Shaping a minibinder against a NifU N-terminal domain

An isoleucine stands out from one helix of the target, offering a branched, nonpolar knob for a binder to fit around. The target is a NifU N-terminal domain-containing protein of the NIF iron-sulfur cluster assembly system, from Candidatus Paceibacterota, and the binder is a helical miniprotein of 76 residues. All structures and effects on binding here are computed rather than measured, with a model scoring each interface.

Target sequence: MDDLYHEELLEAARNPHNKGQLPDADLSSPPATNSCGDSCHIFLKLSDDKRSISTLSWEGTGCVISTASLSLLSDHIRGKKVIEVLAWDEQTLLGWLGIESFSTARKKCLLLGLNTVQKLLAKT

Starting binder: SEVERLLLELAKLLNEFRMKAKSPKLQRAWRREQKIVIATMEEENLKEAARLAKKHIKILKKYIKEADEEAAAANN

Computed backbone of the complex, before any changes:
């Protein structure tokens, strides 16, 4: 039985990957927030042909779930095609964590980073 | 290329539909469309990929309209 604080989730929150600003990013979001009080700011570098994501870097404050989600998103998105990323959803993120489902409130925390990235990519 | 442009439009519409699909009926439709869109992105025959992309662009636009209508009804 998976619990709220699965070990992969806790490790990602304790040691978040790719946190930081990226001054020469190809795309950057304004700071985004959710009703849970989480915030994030996303920086993307794209491949030369702009079809793939080279790097995601991020800043933000938030709960264990939003921090872990941003950390894992930044690792899994590297090298992925823009069109693939636009098709991702909460089940994609839960699959990375080995978690079958979250409550509605926790889904908001989980999706803040993904929704922010997808909004940036939809504008390209 | 034309196929790449169609696939990008298709992916953008799929994402917009996900953001708007609040009812269980529309969420199930989104999951069916997601699987089709992913298969279309993987289709090696470019003519078939373009045909499927054009078909499902139209379908997703109809679902987005339906989602907009559901949201409008909920605000009454």
């Amino acid at each position: 039985m998976d619990d709220l604080y699965h070990e992969e989730l806790l490790e990602a929150a304790r040691n978040p990957h790719n946190k930081g600003q990226l001054p020469d990013a190809d795309l950057s979001s304004p700071p985004a927030t959710n009703s849970c009080g989480d915030s994030c700011h996303i920086f993307l570098k794209l491949s030369d042909d702009k079809r793939s994501i080279s790097t995601l870097s991020w800043e933000g404050t938030g709960c264990v779930i939003s921090t872990a989600s941003l950390s894992l998103l930044s690792d899994h998105i590297r090298g992925k095609k823009v069109i693939e990323v636009l098709a991702w959803d909460e089940q994609t993120l839960l699959g990375w964590l080995g978690i079958e489902s979250f409550s509605t409130a926790r889904k908001k925390c989980l999706l803040l980073g993904l929704n922010t990235v997808q909004k940036l990519l939809a504008k390209t | 290329s034309e196929v790449e442009r169609l696939l990008l439009e298709l992916a953008k519409l799929l994402n917009e539909f996900r953001m708007k699909a609040k009812s269980p009926k529309l969420q199930r439709a989104w999951r069916r469309e997601q699987k089709i869109v992913i298969a279309t992105m993987e289709e090696e025959n470019l003519k078939e990929a373009a045909r499927l992309a054009k078909k499902h662009i139209k379908i997703l636009k109809k679902y987005i309209k339906e989602a907009d209508e559901e949201a409008a009804a909920a605000n009454n």

The knob is target Ile83, surrounded by Leu7, Leu8 and Ala11 of binder helix 1 and Met41 of helix 2. Further along helix 1, Lys12 meets the target's C-terminal end, while Asn15, Arg18 and Met19 face the target helix bearing Asn115 and Gln118. Each mutant is built on the best design so far, the incumbent, and compared with it. Swaps always refer to the binder.

The first mutant combines K12I and M41E, and its predicted affinity is far lower. Binder Lys12 hydrogen-bonds to the backbone of target Ala122 and Thr124, which an isoleucine side chain cannot do, and glutamate brings a charge to where Met41 lies against target Ile83. The model finds no reliable placement for the mutant, so both explanations are inferences.

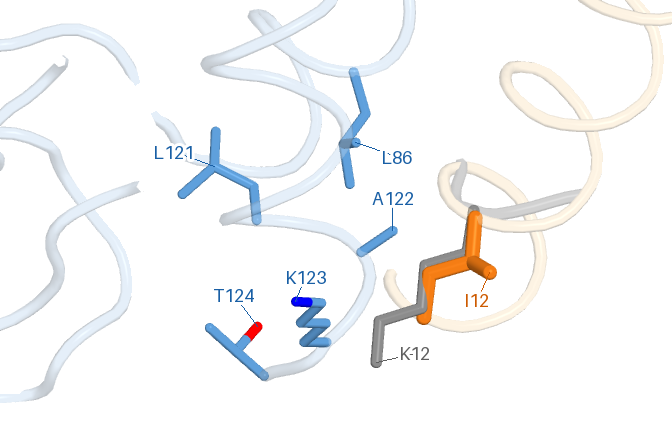
K12I overlaid on the incumbent's pose, with the old side chain gray, the new one orange, and target residues, including Ala122 and Thr124, blue. The close-ups each come from a single predicted structure, whose polar contacts are dashed; the text goes by what most predictions agree on, which may be fewer bonds.

Pairing L8R with K12S is expected to reduce affinity sharply. Arginine puts a charge in place of a leucine that touches target Ile83, and serine is probably too short to reach the backbone that lysine bonds to. No dependable complex emerges to show which matters more.

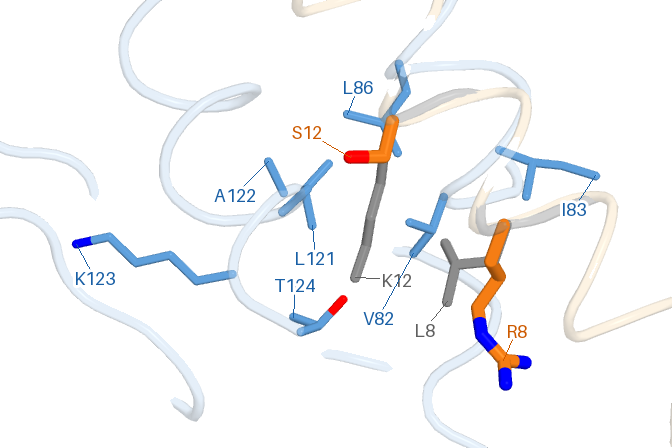
L8R and K12S on the incumbent's pose, near target Ile83, Ala122 and Thr124.

With W30Y and T40V, both in helix 2, predicted affinity is higher. Binder Trp30 rests against Asp89 in a target loop; tyrosine keeps that contact and adds a hydrogen bond, its hydroxyl being a natural partner for a carboxylate. Binder Gln34 also gains a bond to Asp89. Position 40 makes no lasting contact before or after, so tyrosine is the likelier cause, though it is not tested alone. Both swaps enter the incumbent.

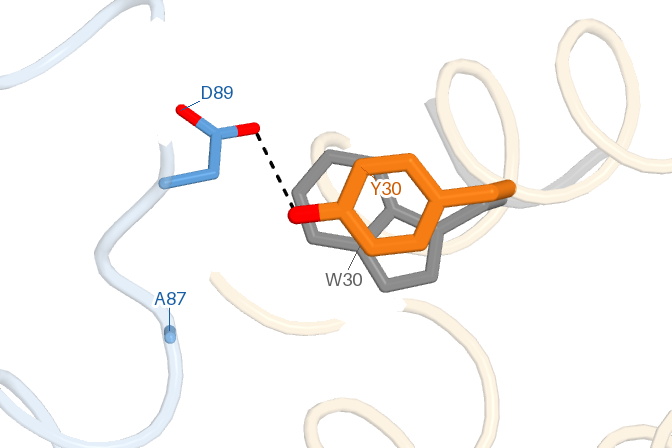
W30Y beside target Ala87 and Asp89.

The L7F and A11K mutant is much less likely to bind, by the model, and has no trustworthy pose. Binder Ala11 fits against target Ile83 and Leu86, where a long, charged lysine probably finds neither room nor a partner. Phenylalanine at 7 may also crowd Ile83.

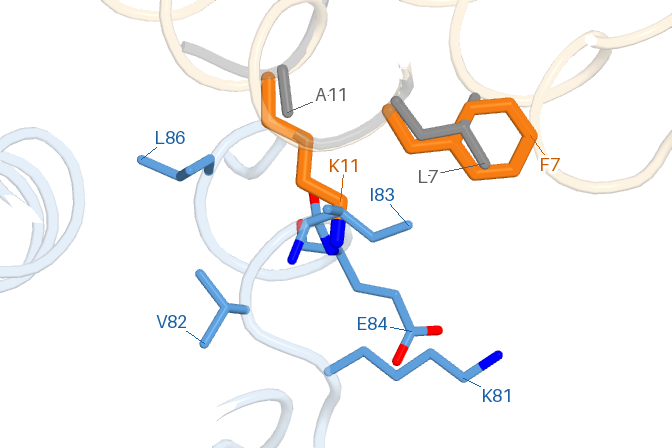
L7F and A11K on the incumbent's pose, around target Ile83 and Leu86.

Together, L14Q and R18K give a design that is far inferior by the score. Binder Leu14 covers target Ala87, and the polar glutamine lets that contact go. Lysine retains arginine's contact with target Asp89 and its hydrogen bonds to Asn115 and Gln118, and binder Asn15 gains a bond to the target's Leu86 backbone. The visible loss is therefore at 14, although lysine may be an imperfect substitute too.

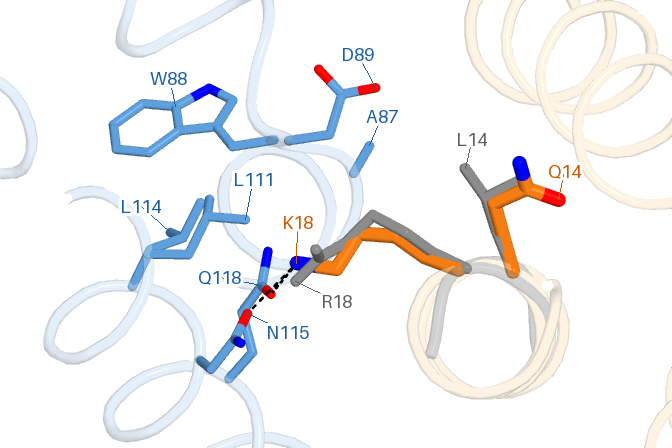
L14Q and R18K with target Ala87, Asp89, Asn115 and Gln118.

Predicted affinity is much lower with A11V and N15K. Valine adds a branch where alanine sits close to target Ile83 and Leu86, while lysine replaces an asparagine that touches Leu86 and hydrogen-bonds to target Gln118. Crowding and misplaced charge are plausible causes, but the modelled complex is too uncertain to confirm either.

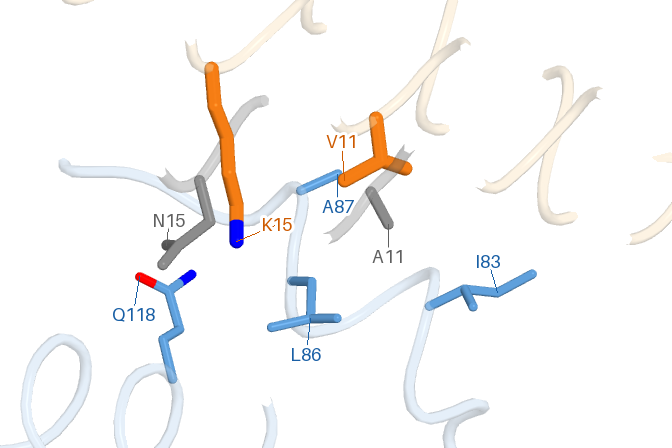
A11V and N15K near target Ile83, Leu86 and Gln118.

The swaps L14M and N15T are expected to reduce affinity greatly. Methionine, though nonpolar, does not hold leucine's contact with target Ala87. Threonine still touches target Gln118, but hydrogen-bonds to the Leu86 backbone instead. That bond and a new contact between binder Met19 and target Lys119 apparently do not repay the losses.

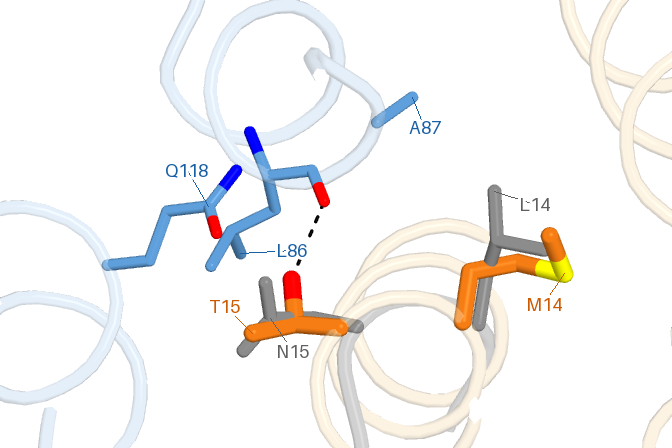
L14M and N15T with target Leu86, Ala87 and Gln118.

A mutant carrying L8E and R18L is far less likely to bind, by the model, which cannot settle on a pose. Glutamate sets a charge beside nonpolar target Ile83, and leucine cannot form the hydrogen bonds that binder Arg18 makes to target Asn115 and Gln118. Either mismatch could be responsible.

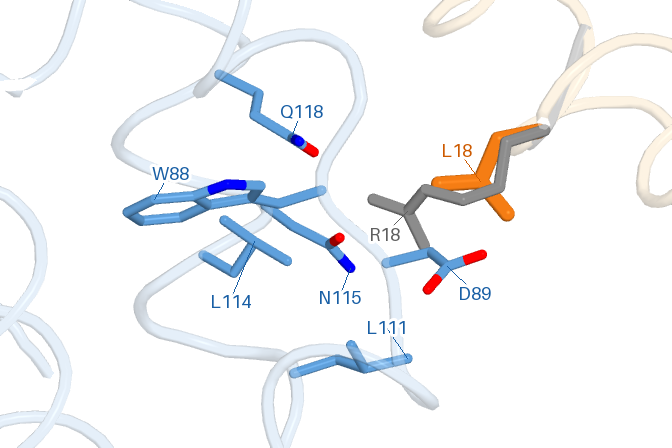
R18L on the incumbent's pose, facing target Asp89, Asn115 and Gln118.

Combining K12H with Y30M leaves predicted affinity far lower. Histidine can donate a hydrogen bond, but may lack lysine's reach to the backbone of target Ala122 and Thr124. Methionine has no hydroxyl to offer target Asp89. With the mutant's placement uncertain, this reasoning rests on the old contacts.

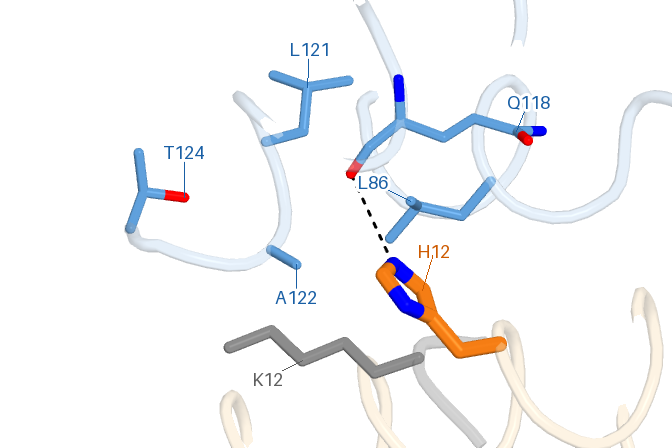
K12H near target Leu121, Ala122 and Thr124.

The L8F and A11E mutant is greatly inferior by the score and yields no convincing complex. Glutamate would push a carboxylate against target Ile83 and Leu86, and the ring at 8 may fit Ile83 less well than leucine. Lysine, valine and glutamate at binder position 11 differ in charge but all exceed alanine in size, which suggests a tight space, though each comes with a second swap.

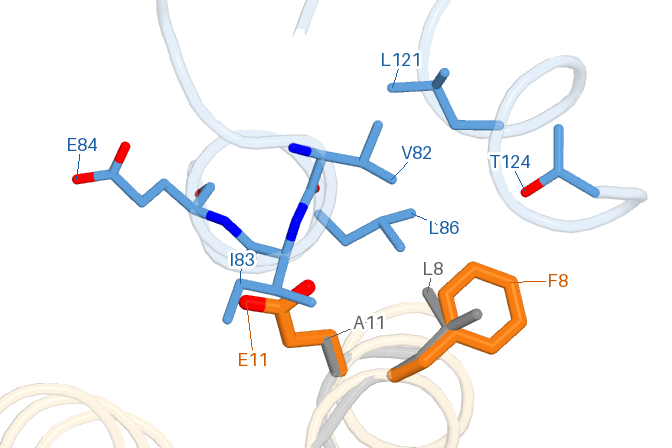
L8F and A11E on the incumbent's pose, beside target Val82, Ile83 and Leu86.

Introducing L7S and M19Q is expected to reduce affinity substantially. Serine only grazes target Ile83, where leucine makes a full contact. Glutamine turns methionine's contact with target Asn115 into a hydrogen bond. One reading is that a polar bond, competing with water, cannot make up for lost nonpolar packing.

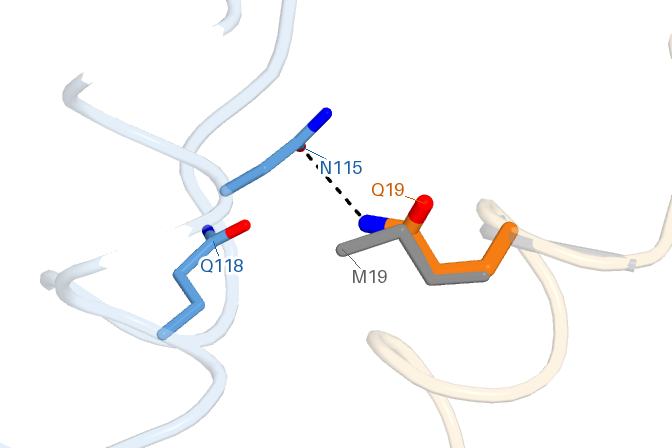
M19Q with target Asn115 and Gln118.

With L14S and I38V, the design is much less likely to bind, by the model. Both shorter side chains lose touch with target Ala87, which binder Ile38 only brushes to begin with. Binder Met41 picks up a contact there, but Gln34 loses its bond to target Asp89. Every replacement of Leu14 has given up Ala87 in a much poorer mutant, suggesting that leucine's shape matters.

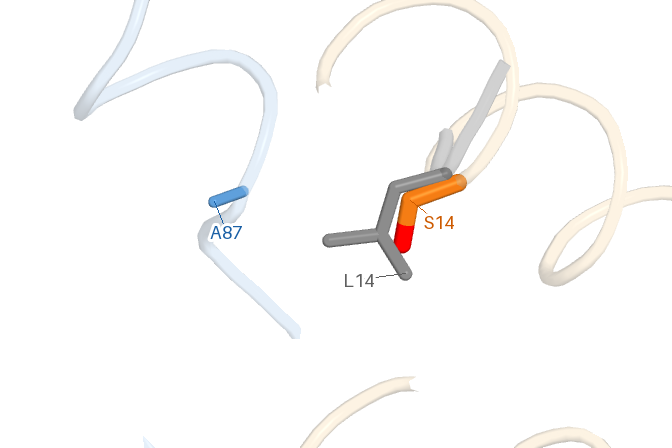
L14S beside target Ala87.

The M41Q and A49K mutant is superior by the score and becomes the incumbent. Glutamine stays against target Ile83, as methionine does, and its amide adds a hydrogen bond to that residue's backbone. Position 49, in helix 3, has no stable target contact either way, while binder Glu4 gains packing against target Arg51. The new bond is a tempting explanation, but an indirect effect of Lys49 is also possible.

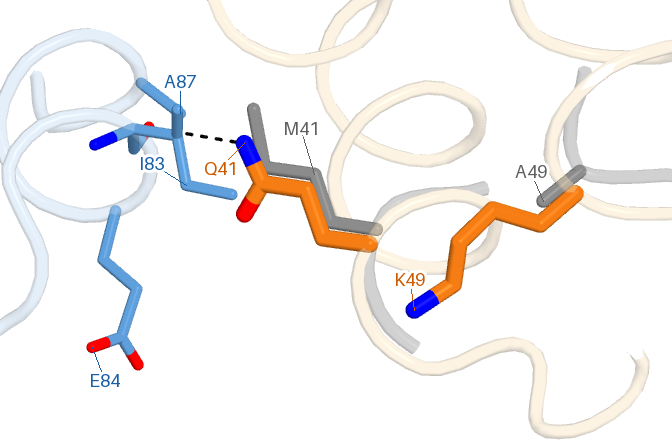
M41Q and A49K, with target Ile83, Glu84 and Ala87.

For K12M with Q41Y, predicted affinity is far lower, and the pose is unreliable. Methionine approaches lysine's length but lacks its amino group, hinting that the bonds to the backbone of target Ala122 and Thr124 are what count. Tyrosine may also be too bulky for glutamine's place beside target Ile83.

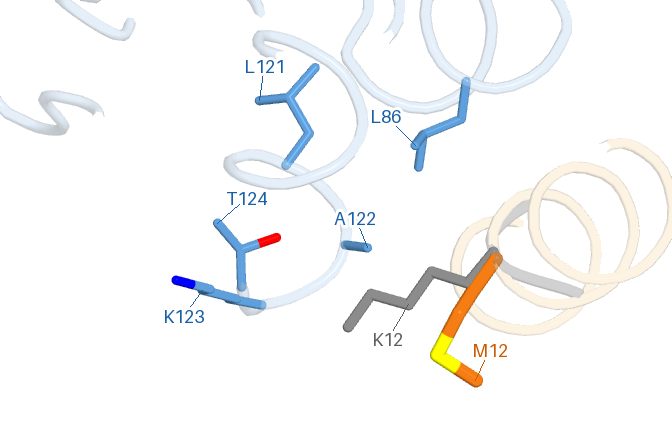
K12M on the incumbent's pose, near target Ala122 and Thr124.

The pair L8M and N15F is expected to enhance affinity. Methionine keeps the contact with target Ile83 and extends to Val82. Phenylalanine gives up asparagine's hydrogen bond to target Gln118, but still lies against Leu86 and Gln118 and now reaches Lys119 and Ala122. Even polar side chains have carbon stems that a ring can cover, and the broader packing seems to outweigh both that lost bond and the loss of the one from binder Gln34 to target Asp89. Both swaps are carried forward.

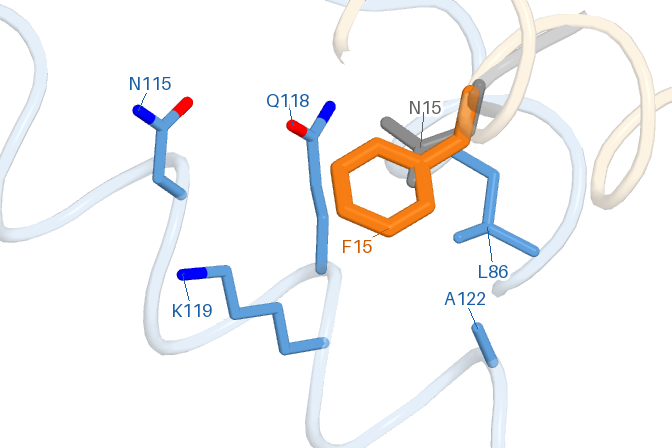
N15F among target Leu86, Gln118, Lys119 and Ala122.

A design with K12Y and Q41L is inferior by the score. Tyrosine still touches target Ala122 and leucine still touches target Ile83, but the backbone hydrogen bonds vanish at both positions. The surviving packing may be why this setback is smaller than the others involving Lys12.

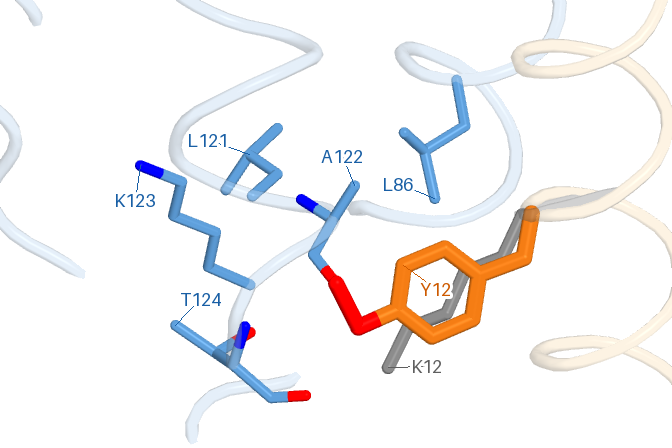
K12Y beside target Ala122 and Thr124.

The M8Y and F15G mutant has much lower predicted affinity. Tyrosine preserves the contacts with target Val82 and Ile83, whereas glycine, lacking a side chain, hardly reaches Leu86 and Gln118. Binder Met19 gains contacts with target Gln118 and Lys119, and binder Tyr30 loses its bond to Asp89. Removal of the ring at 15 is the likeliest cause.

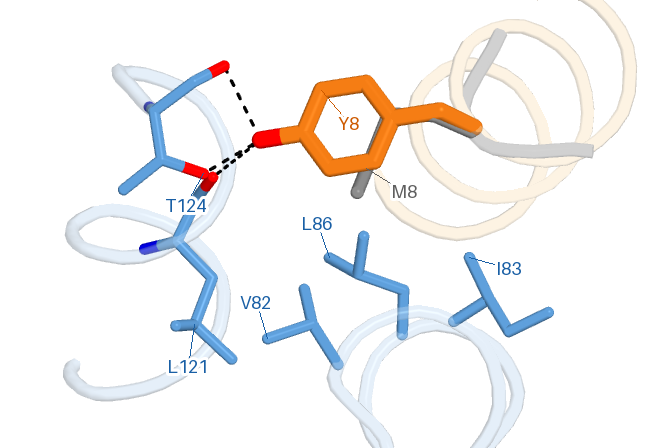
M8Y near target Val82, Ile83 and Leu86.

Making M8L and Q41M leaves predicted affinity essentially unchanged, and the incumbent stays. Both swaps restore starting residues, giving up the contact with target Val82 and the bond to the Ile83 backbone while still packing against Ile83. Unless their effects cancel, those extras matter little. This points to Phe15 as the main source of the gain it shared with Met8, and weakens the case for Gln41.

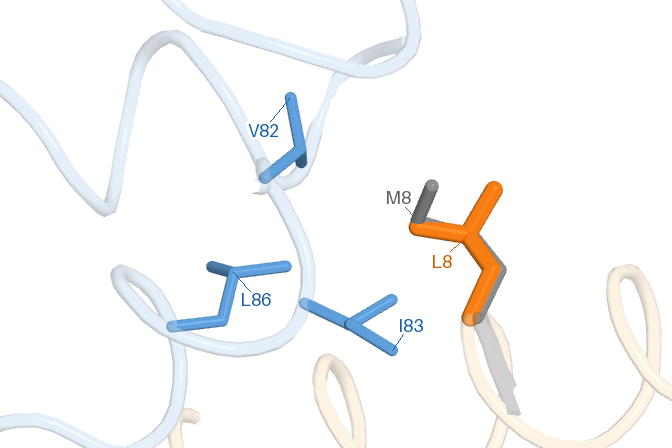
M8L with target Val82, Ile83 and Leu86.

The best design overall carries L8M, N15F, W30Y, T40V, M41Q and A49K. Its predicted affinity is far higher than that of the starting binder, and its interface is modelled with confidence.

Final binder: SEVERLLMELAKLLFEFRMKAKSPKLQRAYRREQKIVIAVQEEENLKEKARLAKKHIKILKKYIKEADEEAAAANN

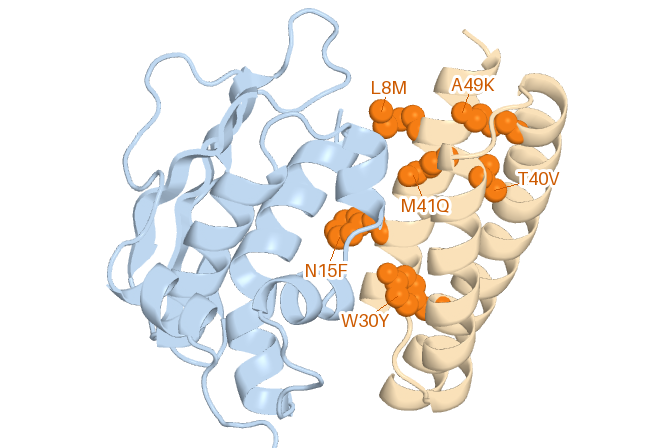
The whole final complex, with the target pale blue, the binder pale orange, and side chains that differ from the start as orange spheres.

The predictions favor a binder that wraps target Ile83, Leu86 and Ala87 in well-fitted nonpolar side chains: leucine at 7 and 14, leucine or methionine at 8, and a small alanine at 11. Position 41 appears to accept methionine or glutamine. At 15 they favor phenylalanine, spanning from target Leu86 to the helix bearing Gln118 and Ala122.

Around this core, they favor hydrogen-bond donors with enough reach: binder Lys12 for the target's C-terminal backbone, Arg18 for target Asn115 and Gln118, and Tyr30 for target Asp89. They disfavor charge at 8, 11 or 41, extra bulk at 11, shorter side chains at 7, 14 or 15, and replacing Lys12. Because the swaps come in pairs, each of these preferences is an inference from the overall pattern.